User: The target is a bacterial cupin domain-containing protein, and the binder is a 68-residue minibinder.

Target sequence: MPIESYREVEPAPVTMAGAKDVTMRVVIGPKQGAPNFVMRVFEMQPGGHSPRHRHDYEHEIFVHRGTGEIFCDGKTYPVAPGHYAFIAPNLEHQVLNTGQEPLLFVCLIPNIE

Starting design: QRAVLTINYKGRKITYLDAPVYPDLAEARREHARLRALHARLGSDLPEILLVEAEVGGERRWFITQPN

How does the design sit on the target?

Expert: All the structures and changes in binding here are computed, not measured. The binder's second strand and the following loop run alongside target residues 52 to 57, with backbone hydrogen bonds from binder Thr15 and Leu17 to target Arg54 and Arg52. The binder's helix rests on the target loop from Glu10 to Pro13, while binder Tyr9 and Lys10 meet target Ile112 and Glu113.

User: What does a mutant with Q66E and N68W, in the binder's tail, do?

Expert: The predicted effect is positive, and it becomes the running best. Gln66 hardly reaches the target, whereas Glu66 hydrogen-bonds to target Thr15 and the backbone there. Asn68 touches target Met24 and bonds to the backbone of Tyr57. Trp68 spreads across target Val26, Val38, Arg40, Ile109 and Ile112 and hydrogen-bonds to Glu113. A large ring plausibly suits this mostly hydrophobic patch, though this mutant cannot separate the two changes.

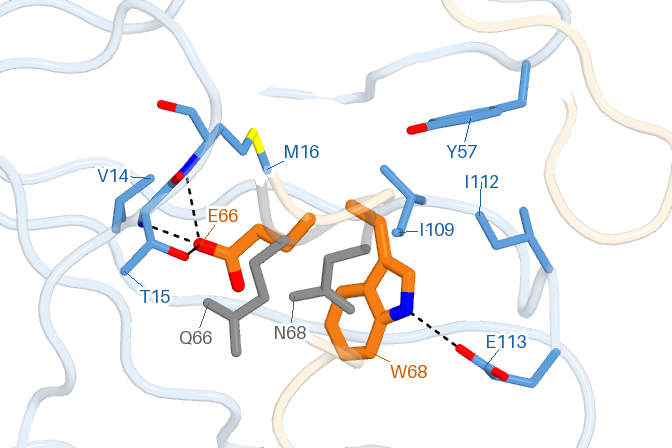
Q66E and N68W near target Thr15, Met16, Ile109, Ile112 and Glu113, with old side chains gray, new ones orange and target residues blue. In every panel, a dashed line is a polar contact in that particular model; only those that persist from model to model count as bonds in the text.

User: And Y16F, on the binder's second strand?

Expert: It is a better predicted binder, so Phe16 is carried forward. In the running best, Tyr16 contacts only target Ala17, while Phe16 also reaches Met16, Pro51 and His53. Without the polar hydroxyl, the ring probably settles more easily among these residues.

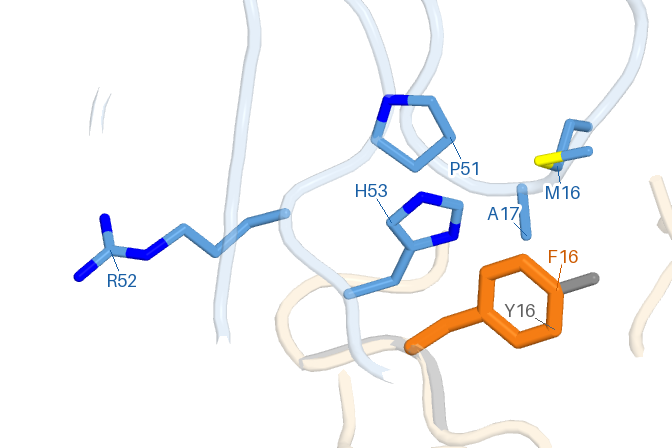
Y16F with target Met16, Ala17, Pro51 and His53.

User: What about R12M with I14Q, on the same strand?

Expert: The pair is predicted to stabilize the complex, and both are kept. Met12 gives up the arginine's salt bridge to target Asp56 but packs against Asp56, Tyr57 and Ile112. Gln14 keeps the isoleucine's contact with target His55 and adds a hydrogen bond to His53. Binder Lys13 also gains backbone bonding to Asp56, so extended strand pairing may contribute. Neither change can be credited alone.

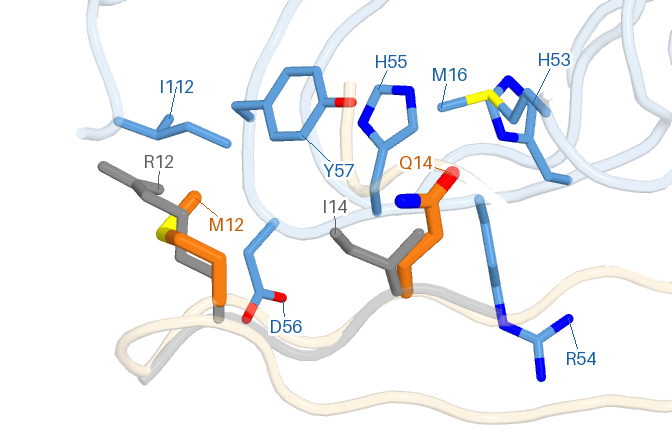
R12M and I14Q with target His53, His55, Asp56, Tyr57 and Ile112.

User: What if E66Q restores the original glutamine?

Expert: Predicted binding is about the same, and Glu66 stays. Gln66 now makes the same hydrogen bonds to target Thr15 and Met16 as the glutamate, so the charge seems unnecessary. This hints that Trp68 supplied the earlier gain, although the design has changed since then.

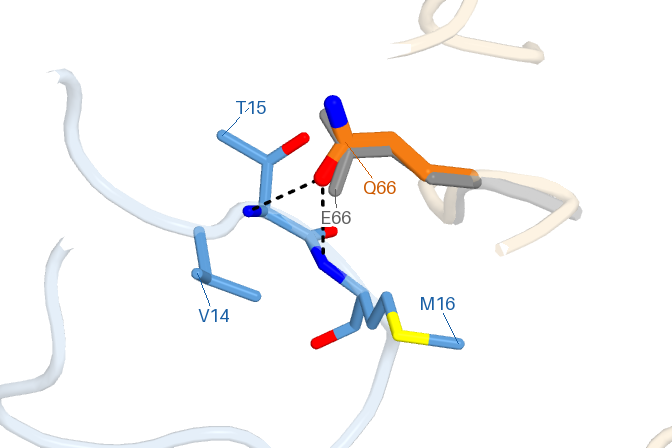
E66Q with target Val14, Thr15 and Met16.

User: How does L42R, in the binder's helix, fare?

Expert: It scores level with the running best in the predictions and is not adopted. Arg42 keeps the leucine's packing on target Glu10 and Ala12, adding a salt bridge to Glu10 and a hydrogen bond to the Pro11 backbone. Competition with water may cancel the value of these bonds.

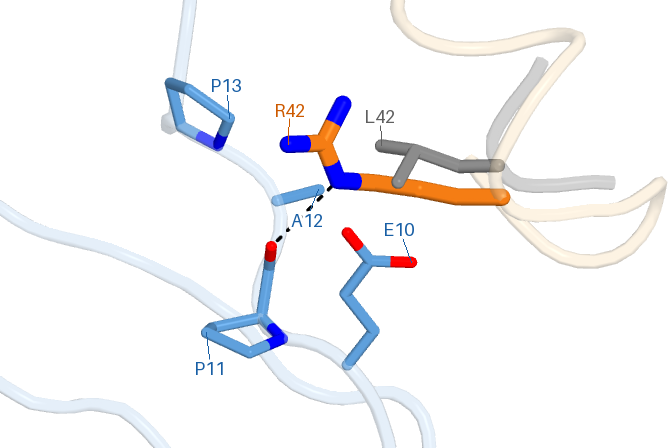
L42R with target Glu10, Pro11 and Ala12.

User: And L42I?

Expert: This mutant is more likely to bind, by the model, and becomes the running best. Isoleucine touches target Glu10 and Ala12 just as leucine does, so the contacts don't explain the gain. Its branched shape may simply fit better.

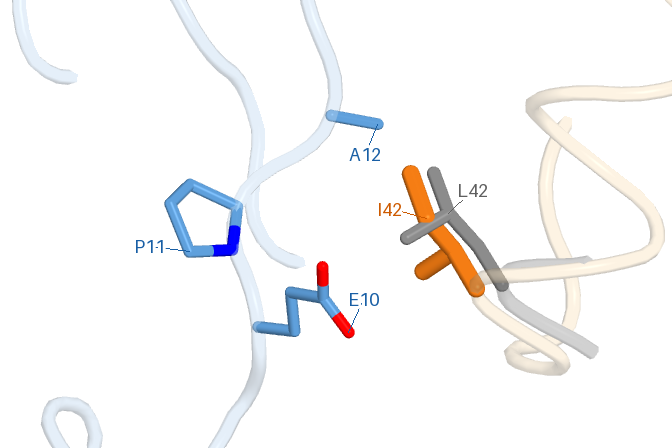
L42I with target Glu10, Pro11 and Ala12.

User: What does L46A do, in the loop after the helix?

Expert: The predicted effect is neutral, so Leu46 remains. Leucine rests on target Ala12, while alanine only grazes Met24 and Val26. Binder His39 picks up contacts with target Ala12 and Pro13, which may compensate.

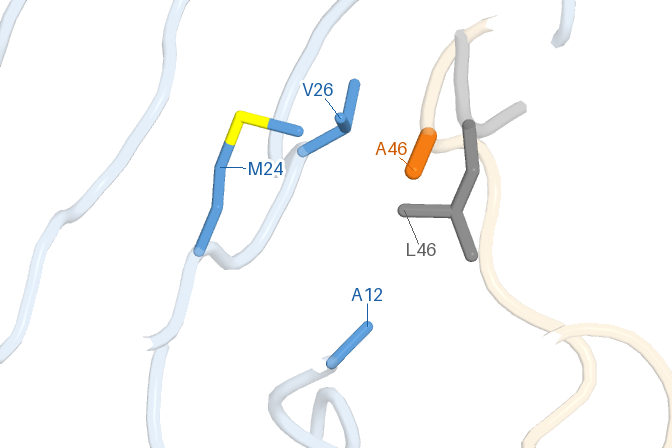
L46A with target Ala12, Met24 and Val26.

User: How about K10Y with I64V?

Expert: The mutant is a poorer predicted binder and is set aside. Tyr10, in a binder loop, still lies against target Glu113 but cannot form the lysine's salt bridge. Position 64, on the fourth strand, only brushes target Thr15 and Ala17 with either residue. The lost charge pair is a plausible cause, but the valine could also matter.

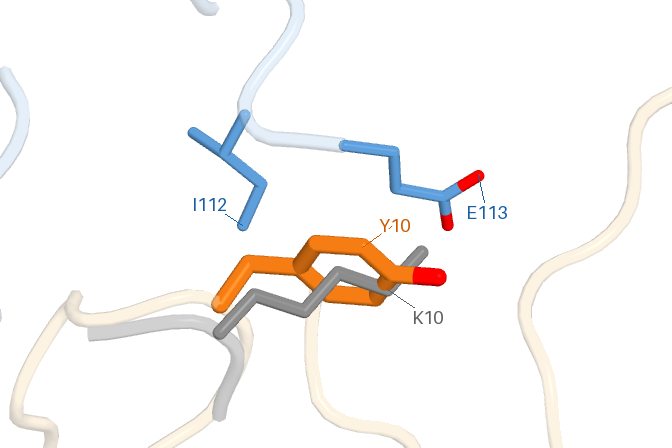
K10Y with target Ile112 and Glu113.

User: And Q14H with I64N?

Expert: The predicted effect is negative, so neither is kept. His14 preserves the glutamine's hydrogen bond to target His53 and its contact with His55, and adds packing on Met16 and His53. Asn64 stays as marginal to the interface as Ile64. The contacts don't account for the loss, though a polar residue at 64 might unsettle the binder's own fold.

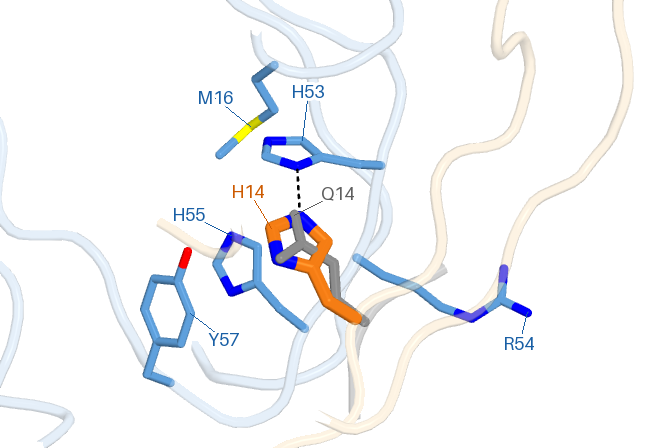
Q14H with target Met16, His53 and His55.

User: What happens with L17R and W68Y?

Expert: Together they are predicted to destabilize the complex greatly, and both are dropped. Arg17 keeps the backbone bond to target Arg52 and trades the leucine's packing on Glu92 for a salt bridge. Tyr68 retains only target Ile109, losing Met24, Val26, Val38, Arg40, Ile112 and the bond to Glu113. That lost coverage is the likelier cause, though Arg17 may share the blame.

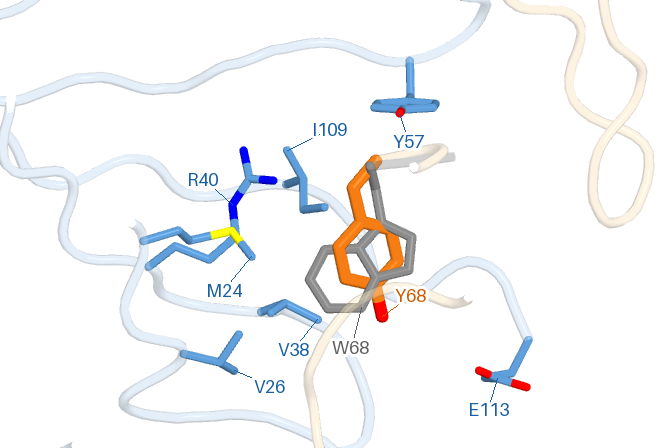
W68Y with target Met24, Val26, Val38, Arg40, Ile109 and Glu113.

User: What about S44T, just past the binder's helix?

Expert: It makes no real difference to predicted binding, and Ser44 stays. Serine skims target Lys31, and threonine skims Lys31 and Val9. At this rim of the interface, an extra methyl group seems to have little to press against.

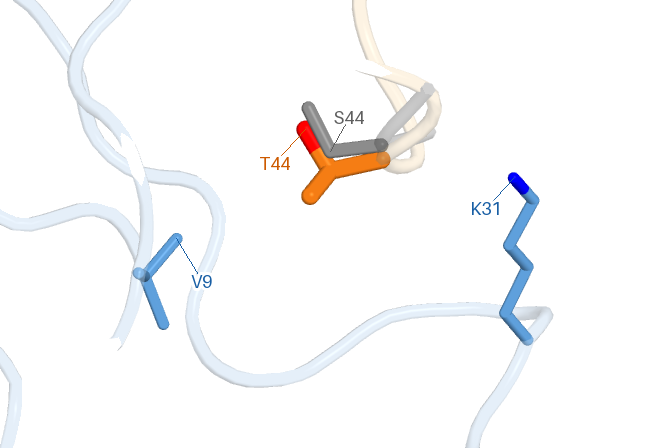
S44T with target Val9 and Lys31.

User: How do F16N and D18E fare together?

Expert: The mutant scores far below the running best in the predictions and is discarded. Asn16 hydrogen-bonds to the backbone of target Ala17 but loses the ring's packing on Met16, Ala17 and His53. Binder Gln14 also loses its bond to His53. Loop position 18 hardly meets target Arg52 with either acid, so I suspect the missing ring, without being able to isolate it.

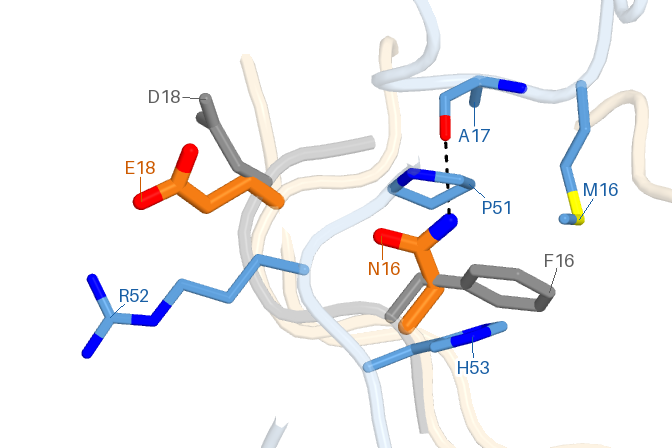
F16N and D18E with target Met16, Ala17, Arg52 and His53.

User: And W68M by itself?

Expert: It is less likely to bind, by the model, so Trp68 stays. Met68 packs on target Tyr57, Ile109 and Ile112 but misses Met24, Val26, Val38 and Arg40, and the hydrogen bond to Glu113 goes. Hydrophobicity alone appears insufficient here. The tryptophan's breadth, and perhaps its ring NH, seem to matter.

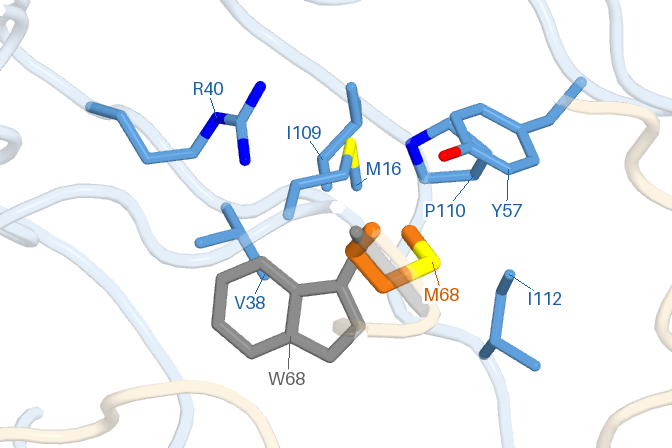
W68M with target Val38, Arg40, Tyr57, Ile109 and Ile112.

User: What does L46M do?

Expert: Predicted binding is essentially unchanged, and the change is not carried forward. Met46 keeps the leucine's contact with target Ala12 and also reaches Met24. With alanine, leucine and methionine all comparable, this position looks tolerant.

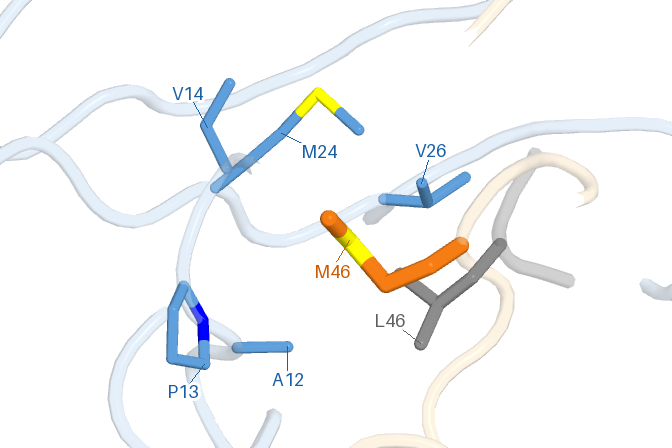
L46M with target Ala12 and Met24.

User: What about Y9M, on the binder's first strand?

Expert: It is predicted to destabilize the complex, so Tyr9 is retained. The tyrosine packs against target Glu113 and hydrogen-bonds to it, whereas methionine makes no lasting contact with the target. A hydroxyl held out on a rigid ring probably suits that carboxylate better than a flexible, nonpolar chain.

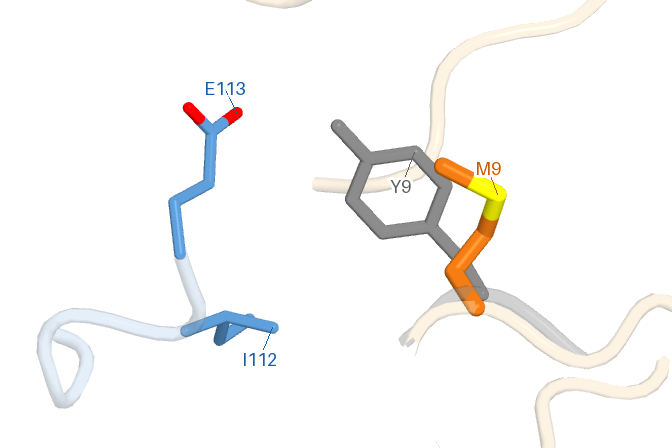
Y9M with target Ile112 and Glu113.

User: And T15S with I64M?

Expert: This is a poorer predicted binder, and the running best stands. Binder Ser15 keeps the backbone bond to target Arg54 but loses the threonine's packing on it, and serine is generally less suited to strands. Met64, like Ile64, scarcely reaches target Thr15 and Ala17. Every mutant altering Ile64 has fared worse, but always with a second change, so its role remains uncertain.

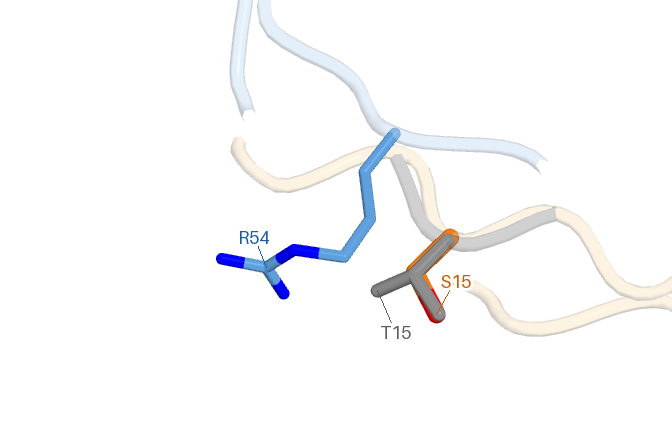
T15S with target Arg54.

User: How does F16L with I49S turn out?

Expert: The predicted effect is strongly negative, and neither change is kept. The model cannot place this mutant on the target with confidence, so there are no new contacts to interpret. In the running best, Phe16 packs on target Met16, Ala17 and His53, while Ile49, in a binder loop, only grazes target Thr15. Leucine may be a poor substitute for the flat ring, or serine may weaken the binder's fold.

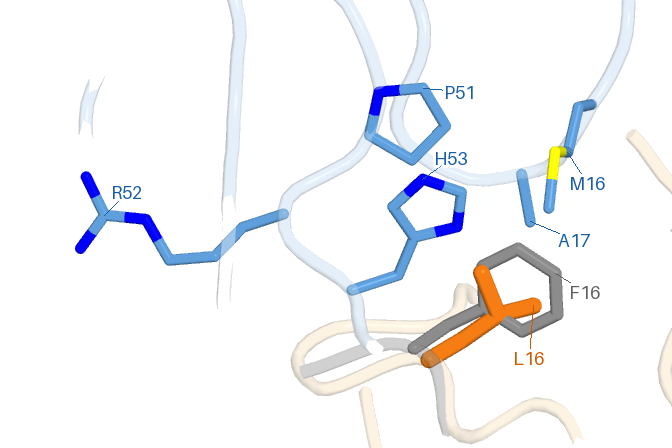
F16L with target Met16, Ala17, Pro51 and His53.

User: Which design is best overall?

Expert: It is the one carrying R12M, I14Q, Y16F, L42I, Q66E and N68W. It is a far better predicted binder than the starting design, and its interface is modelled with confidence.

Final design: QRAVLTINYKGMKQTFLDAPVYPDLAEARREHARLRALHARIGSDLPEILLVEAEVGGERRWFITEPW

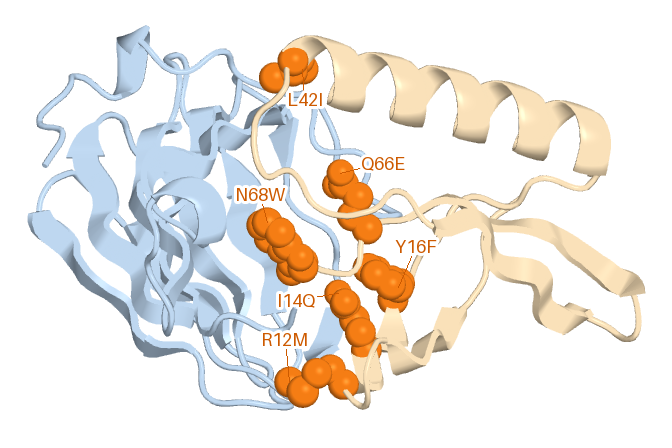
The whole final complex, with the target pale blue, the binder pale orange and side chains that differ from the start shown as orange spheres.

User: So what does this target want from a binder?

Expert: The predictions favor a strand that pairs with target Arg52, Arg54 and Asp56 through the backbones of binder residues 17, 15 and 13. Along it, they favor phenylalanine at 16, against target Met16, Ala17 and His53. Met12 and Gln14 are supported as a pair, one packing near target Tyr57 and Ile112, the other bonding to His53.

At binder position 68, they favor tryptophan, broad enough to span the target patch from Met24 and Val26 to Ile109 and Ile112. Target Glu113 appears to want polar partners, supplied by Trp68, Tyr9 and, less certainly, Lys10. Position 66 accepts glutamate or glutamine for hydrogen bonding to target Thr15, and position 42 does best with isoleucine. Positions 44 and 46 tolerate the changes tried.

The predictions argue against shrinking Trp68, replacing Tyr9 with methionine or restoring the hydroxyl at 16. Mutants with paired changes also suggest caution about removing the ring at 16 or altering binder Thr15 or Ile64. Added salt bridges bring no dependable predicted gain, so close packing and strand pairing look like the better priorities.